A Minibinder for Bacterial Immunity Protein 53

A tryptophan, with the largest ring system of any amino acid, marks the site on bacterial Immunity protein 53 examined here. It lies among strands bearing tyrosines and aliphatic side chains, bordered by acidic residues. The binder was a 69-residue miniprotein with two helices joined by a loop. No design was made or assayed, and all structures and binding effects are predictions.

Target sequence: MEIIKWIENWYVSQCDGDWEHSYGIIIETIDNPGWSITIDLLETSIEKLFIEYSLTELSENNWYGYSVNQGQFKAVGDPTKLFFLLNLFKKIVETNSI

Starting binder: MSIAELEAALAEVNEPLAVLRRERIPYLMGYAPPDTPEIIKNPEAFRARRRELLNEQARIERALEEARQ

Predicted starting complex, target first:
């Protein structure tokens, strides 16, 4: 499944008339430069998931970092990492969902 | 300035640029140490310093291009 469609479907599955009024997905650029992704996980099936913060820095132009903590997926990466970071989220959800 | 002197000057600009980048990431992620400098925390200060260093980098790179012709 194409990653953008997968993200849409995940968001649809969280929308229950309540969740989407408090929580959501933020994708923005940051001035490193790069990408920042924040996805709320509170009141989802994986709200208790914990993944320790890590930063992978292979070069000045090849880096990313992420964590899952306190009901939030947070990730950052260099300008080429949007597709990678969204797939990382998908993998985390798929690995940790029943 | 000689090519060697320009290359040394470029390295002196590139190091603080790398430090700004590396320290900004943990701050944005919420994992920065408590003593994180104000220049990392304040977006206006961060952008101003980065612009200053990038402008200096560009001047040195132009001088290197001219010296190598």

In the starting model, the binder's first helix lay against the strands. Its Ile25 touched target Leu55 and Trp63, Leu28 met target Ile30, and Met29 nestled among target Tyr53, Tyr66, Lys74, Ala75 and Val76. Binder arginines paired with target Asp31 and Glu57. Each step mutated the best design so far and was judged against it.

Step 1. L28K, in the first helix, lowered predicted affinity and was discarded. Leucine had rested against target Ile30, whereas the lysine variant had no reliable bound model. A charged amine was probably a poor neighbor for that hydrocarbon side chain.

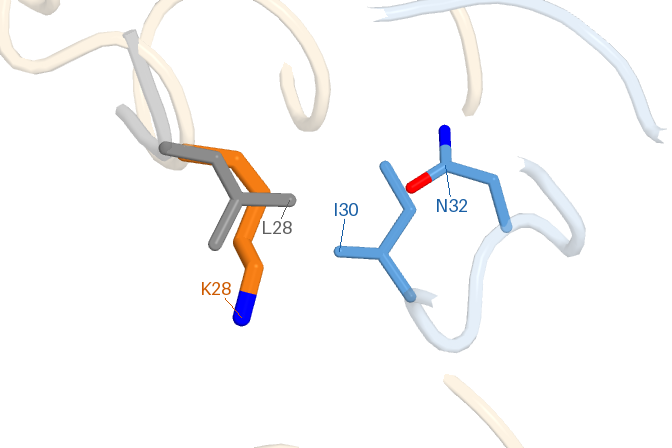
L28K near target Ile30 and Asn32, with the old side chain gray, the new one orange and target residues blue. Dashes in these pictures mark polar contacts in a single prediction; the description keeps to bonds found in a majority of the models.

Step 2. With R22Y+R24T+Y31L, predicted affinity was much lower. In the first helix, Arg22 had touched target Glu57, and Arg24 had formed a salt bridge with target Asp31. The binder's loop residue Tyr31 had hydrogen-bonded to target Ser67. No convincing complex emerged; removing positive charge beside acidic residues may have hurt, but no mutation was tested separately.

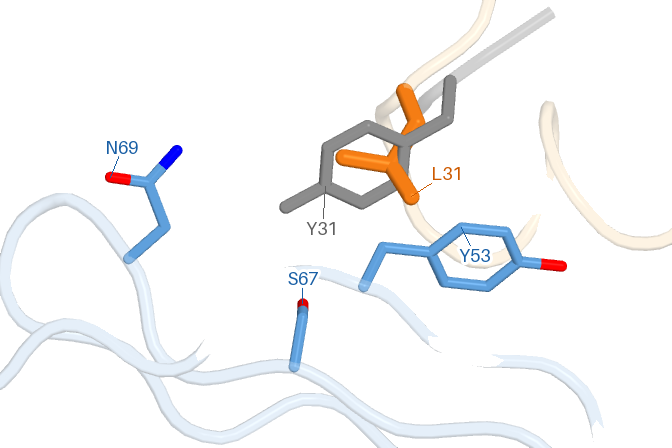
Y31L beside target Tyr53, Ser67 and Asn69.

Step 3. Y27L+E52T+E65A increased predicted affinity and was carried forward. None of these helical positions touched the target consistently, before or after. Elsewhere, binder Leu28 reached target Asn32, and binder Arg50 gained a salt bridge with target Asp31. The benefit was presumably indirect, perhaps from shedding negative charge near an acidic partner.

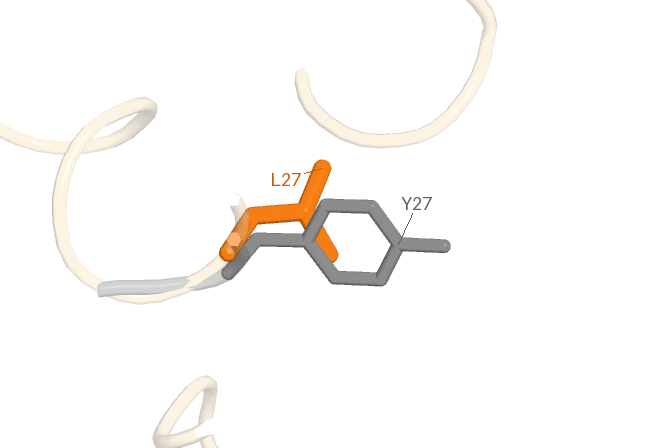
Y27L, with no target residue close enough to be drawn.

Step 4. Predicted affinity decreased with R21Y. This first-helix arginine had formed a salt bridge with target Glu57 and touched Glu60; tyrosine leaned on target Asn32 instead. A neutral ring apparently could not make up for the lost charge pair.

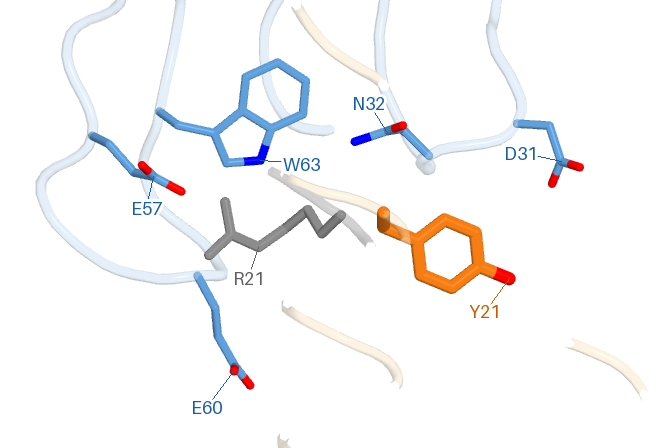
R21Y among target Asp31, Asn32, Glu57, Glu60 and Trp63.

Step 5. R22N+L28D+R50K brought a large decrease in predicted affinity. Binder Arg22 and Arg50 had paired with target Glu57 and Asp31, while Leu28 had covered target Ile30 and Asn32. The variant could not be placed with confidence. A carboxylate beside Ile30 was a plausible liability, although the other mutations may have contributed.

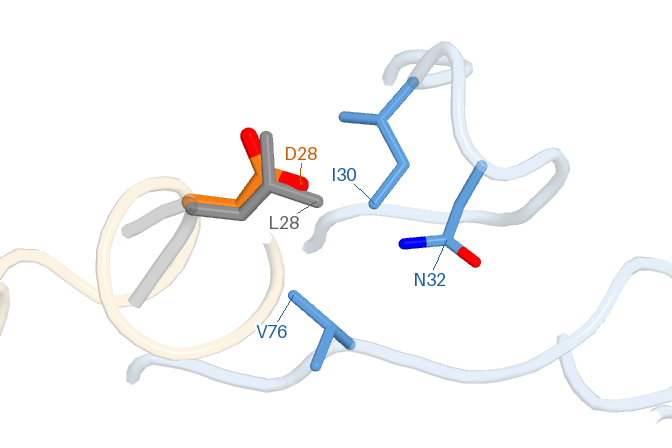
L28D near target Ile30, Asn32 and Val76.

Step 6. L28Y+Y31E+E61R gave higher predicted affinity and became the best design so far. Tyr28 preserved leucine's contacts with target Ile30 and Asn32 and added a hydrogen bond to the backbone of target Asp31. Binder Glu31 still touched target Tyr53 but gave up Ser67, and position 61, in the second helix, made no lasting contact. Tyrosine's combination of ring and hydroxyl may have helped, though its share was not isolated.

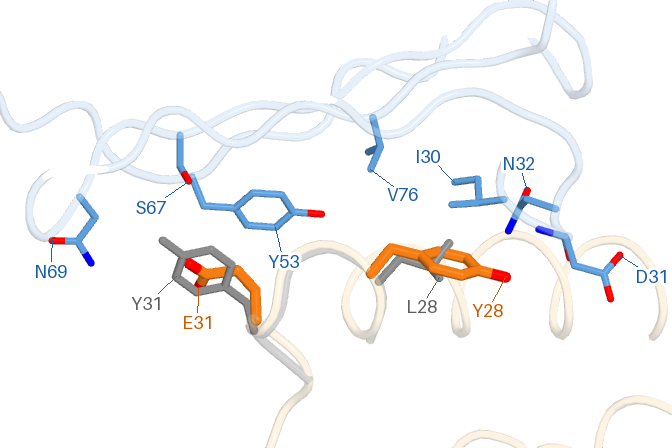
L28Y and Y31E with target Ile30, Asp31, Asn32, Tyr53 and Ser67.

Step 7. After R22Y+Y28R+E31W, predicted affinity was far lower. Binder Arg22, Tyr28 and Glu31 had lain against target Glu57, Ile30 and Tyr53, respectively, and no dependable arrangement replaced these contacts. As in steps 1 and 5, a charged residue at position 28 accompanied the decline.

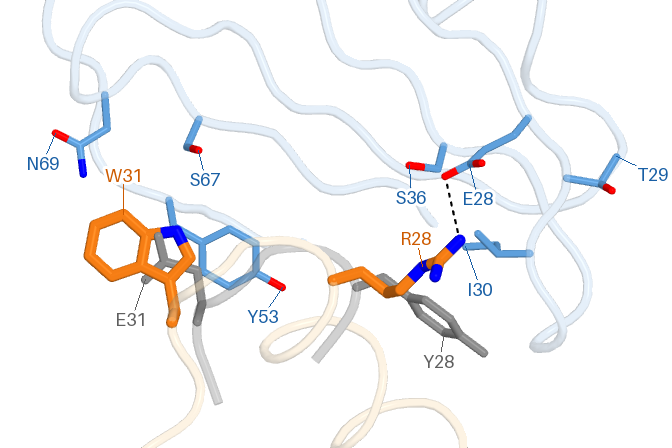
Y28R and E31W near target Glu28, Ile30, Tyr53 and Ser67.

Step 8. P26A raised predicted affinity and was kept. Both residues only grazed target Tyr53, but the surroundings shifted. Binder Arg21 moved from target Glu60 to Trp63, and binder Arg22 and Arg24 formed salt bridges with target Glu57 and Asp31. Binder Tyr28 left target Asn32, and Arg50 lost its hydrogen bond to the target Asp31 backbone. Proline lacks the amide hydrogen that helices use, so alanine may have let the first helix sit more regularly.

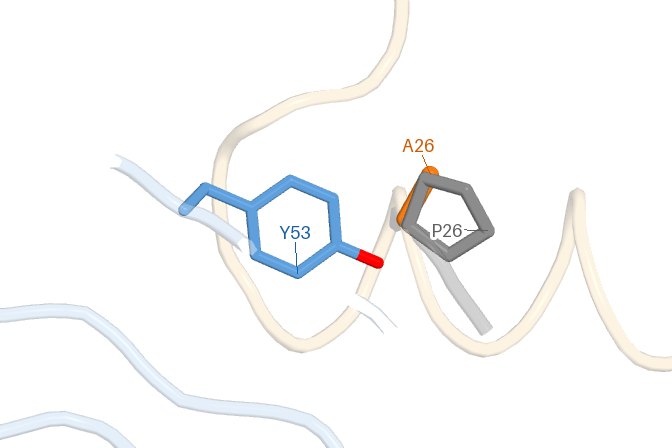
P26A beside target Tyr53.

Step 9. Predicted affinity increased with I25A, which was retained. Isoleucine had pressed against target Leu55 and Trp63, whereas alanine merely brushed target Asn32, Tyr53, Trp63 and Val76. Binder Tyr28 also lost its bond to the target Asp31 backbone. These contacts do not explain the gain; possibly the smaller, helix-favoring residue relieved crowding.

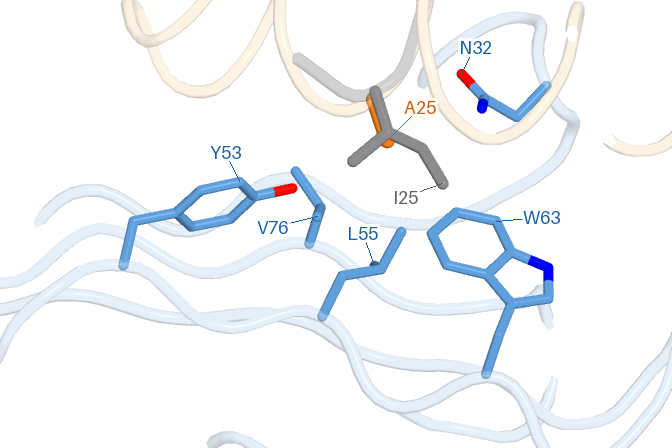
I25A among target Asn32, Tyr53, Leu55, Trp63 and Val76.

Step 10. Y28L+E31Y+R61E, the reverse of step 6, decreased predicted affinity. Binder Tyr31 recovered its hydrogen bond to target Ser67, and binder Phe46 reached target Asn32. However, Leu28 kept only target Ile30, lacking the hydrogen bond Tyr28 by then made to target Asp31. Binder Glu61 also lost the salt bridge that Arg61 had developed with target Glu60. These losses seemingly outweighed the gains.

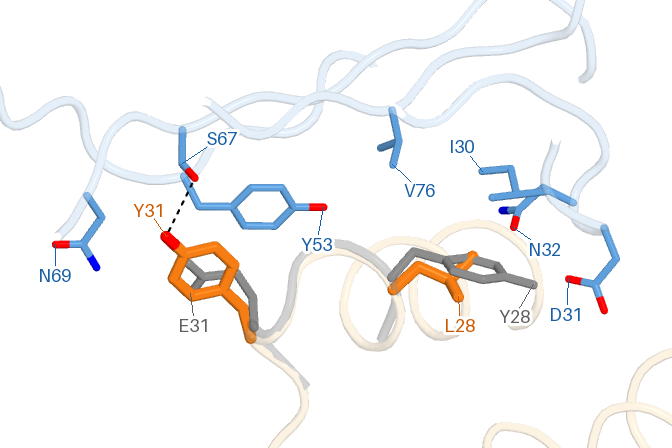
Y28L and E31Y with target Ile30, Asp31, Asn32, Tyr53 and Ser67.

Step 11. R50K left predicted affinity about the same and was not adopted. From the second helix, arginine had hydrogen-bonded to the backbone of target Asn32; lysine reached the backbone of both Asp31 and Asn32. Either long, positive donor appeared to suit this target loop.

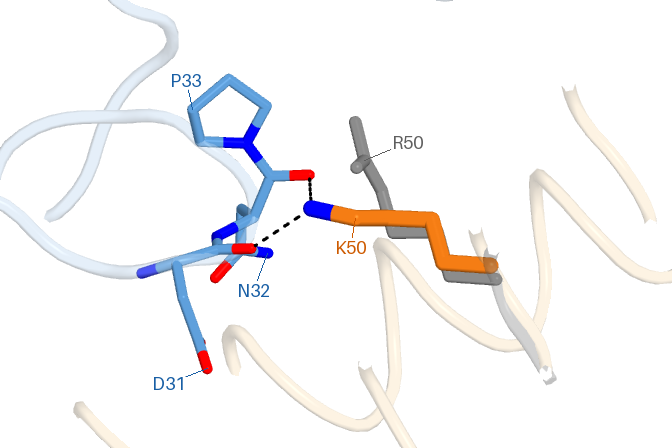
R50K beside target Asp31, Asn32 and Pro33.

Step 12. Predicted affinity was much lower for R24N+Y28F+E31N. Asn24 hydrogen-bonded to target Asn32 but gave up arginine's salt bridge with target Asp31. Phe28 stayed on target Ile30 with no hydroxyl to offer Asp31, while binder Asn31 still touched target Tyr53. Binder Arg50 gained bonds to target Asp31, apparently without compensating.

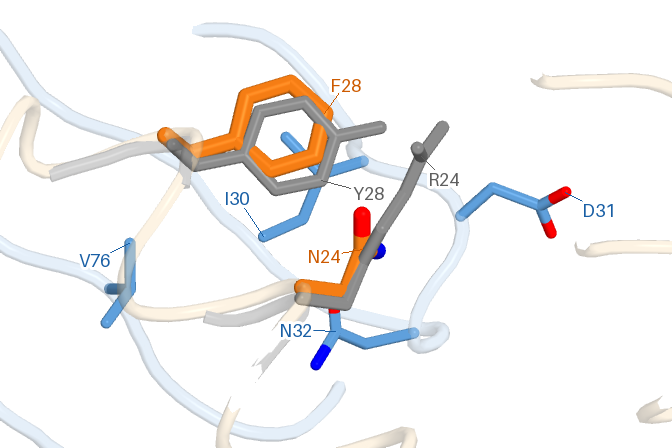
Y28F and R24N near target Ile30, Asp31, Asn32 and Val76.

Step 13. A18N+R21D+F46Y sharply decreased predicted affinity. Binder Asp21 retained a backbone hydrogen bond to target Asn32 but lost arginine's contacts with target Glu57 and Trp63. Position 18, in the first helix, remained peripheral, and position 46, in the second, stayed against target Asp31, which binder Arg47 now joined. Charge reversal beside Glu57 was the likeliest cause, consistent with step 4.

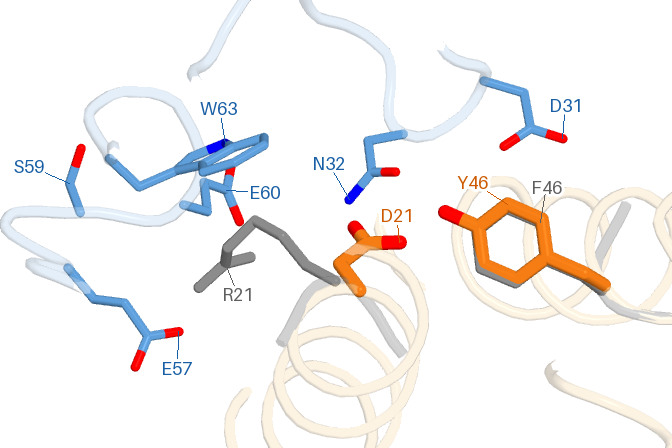
R21D and F46Y with target Asp31, Asn32, Glu57, Glu60 and Trp63.

Step 14. M29L caused a large decrease in predicted affinity. Leucine still met target Tyr53, Lys74, Ala75 and Val76 but exchanged Tyr66 for Gly65, and binder Ala25 settled against target Trp63. Such similar contacts hardly account for the drop. Methionine's longer, flexible, unbranched side chain probably fitted the hollow more closely.

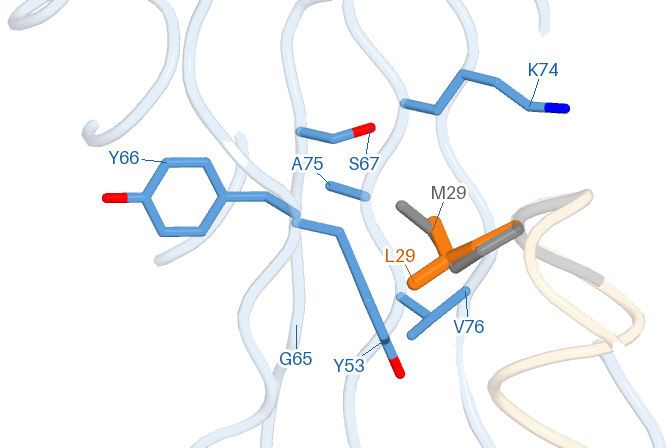
M29L among target Tyr53, Gly65, Tyr66, Lys74, Ala75 and Val76.

Step 15. With R24Y+A25S+Y28F, predicted affinity was far lower. Tyr24 lay against target Asp31 and Asn32 without a salt bridge, and Ser25 hydrogen-bonded to target Asn32. Phe28 kept target Ile30 and gained a backbone hydrogen bond with target Lys74 but lost its bond to Asp31. As in step 12, other binder arginines, here Arg47 and Arg50, engaged Asp31 yet seemed inadequate substitutes.

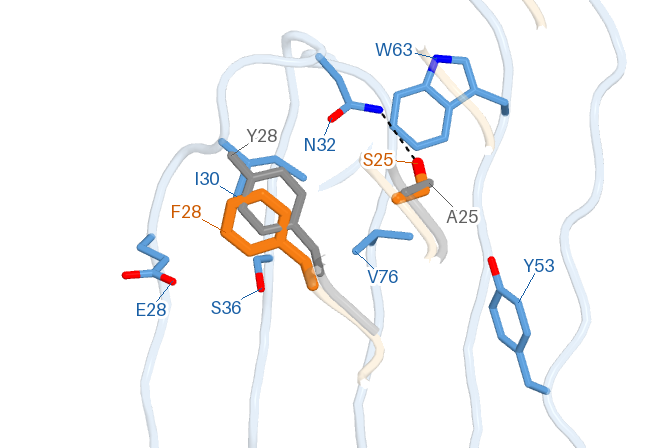
Y28F and A25S near target Ile30, Asn32, Tyr53, Trp63 and Val76.

Step 16. F46L lowered predicted affinity. Phenylalanine had rested on target Asp31, which leucine scarcely reached. Binder Tyr28 and Arg50 bonded to that residue's backbone, with Arg50 releasing target Asn32. The broad ring probably covered this loop better.

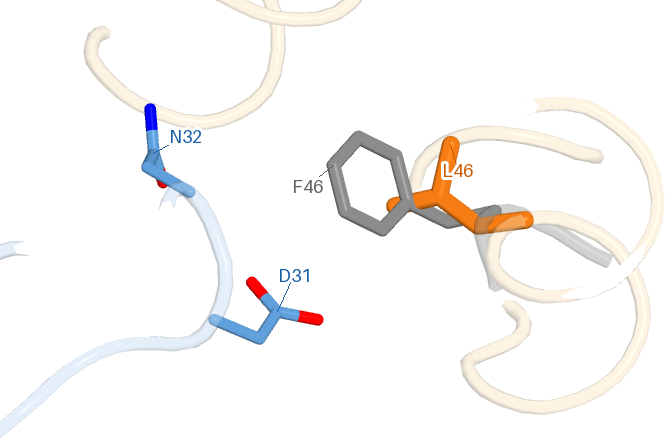
F46L beside target Asp31 and Asn32.

Step 17. For A25G, predicted affinity was lower. Glycine kept faint contact with target Asn32 and Val76 but lost alanine's light touch on Tyr53 and Trp63. Removing the methyl group may have left a gap or loosened the helix.

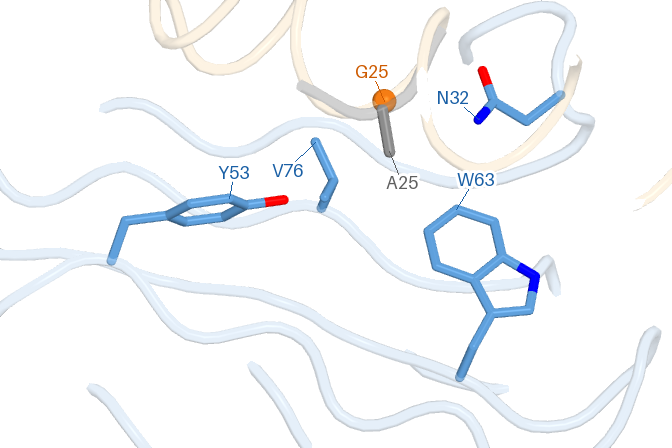
A25G among target Asn32, Tyr53, Trp63 and Val76.

Step 18. A18S+Y28L+R50M decreased predicted affinity. Ser18, like alanine, only skimmed target Glu57. Leu28 and Met50 lost their predecessors' hydrogen bonds to target Asp31 and Asn32, respectively. Binder Arg21 shifted from target Glu57 and Trp63 to Glu60, while binder Phe46 and Arg47 gained contacts with the target loop. The missing hydrogen bonds may have mattered, but the effects could not be separated.

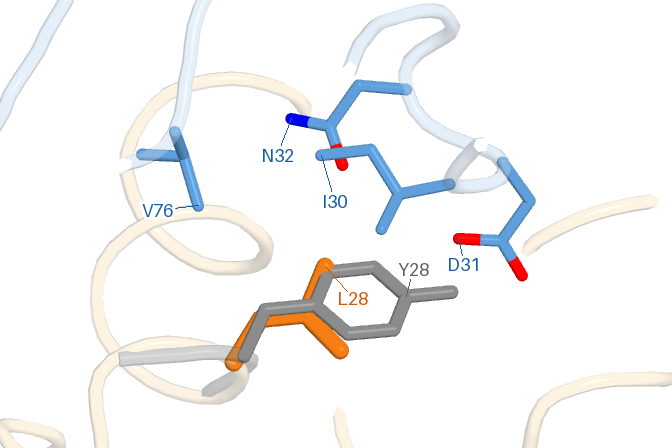
Y28L near target Ile30, Asp31, Asn32 and Val76.

The best design overall came from step 9. It carried I25A+P26A+Y27L+L28Y+Y31E+E52T+E61R+E65A, with a confidently modelled interface and much higher predicted affinity than the start.

Final binder: MSIAELEAALAEVNEPLAVLRRERAALYMGEAPPDTPEIIKNPEAFRARRRTLLNEQARIRRALAEARQ

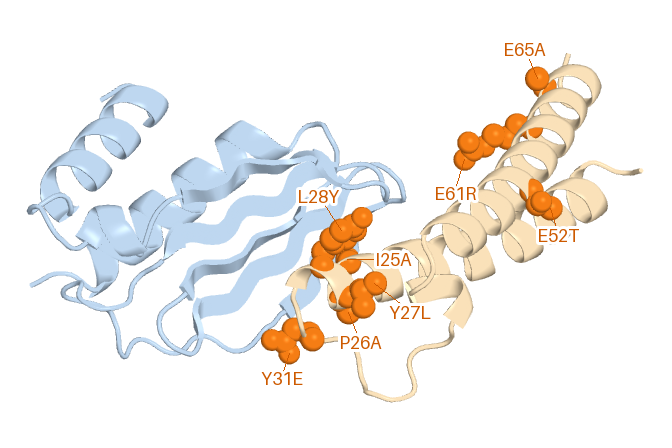
The final complex, with the target pale blue, the binder pale orange and side chains that differ from the start as orange spheres.

On the target's strands, the predictions favored methionine at binder position 29, in the hollow around Tyr53 and Val76, where even leucine was costly. They preferred alanine to isoleucine or glycine at binder position 25, near target Trp63, and alanine to proline at 26. Position 28 called for an uncharged side chain against target Ile30. Tyrosine, which also reached target Asp31, appeared best, although it was only compared in combinations.

Around the acidic rim, the predictions favored binder Arg21 facing target Glu57, Phe46 against target Asp31, and arginine or lysine at 50. Evidence from combined mutations also supported binder Arg22, Arg24 and Arg61, opposite target Glu57, Asp31 and Glu60, respectively. The main things to avoid were charge at position 28, branching at 29 and removal of the positive charges that met the target's carboxylates.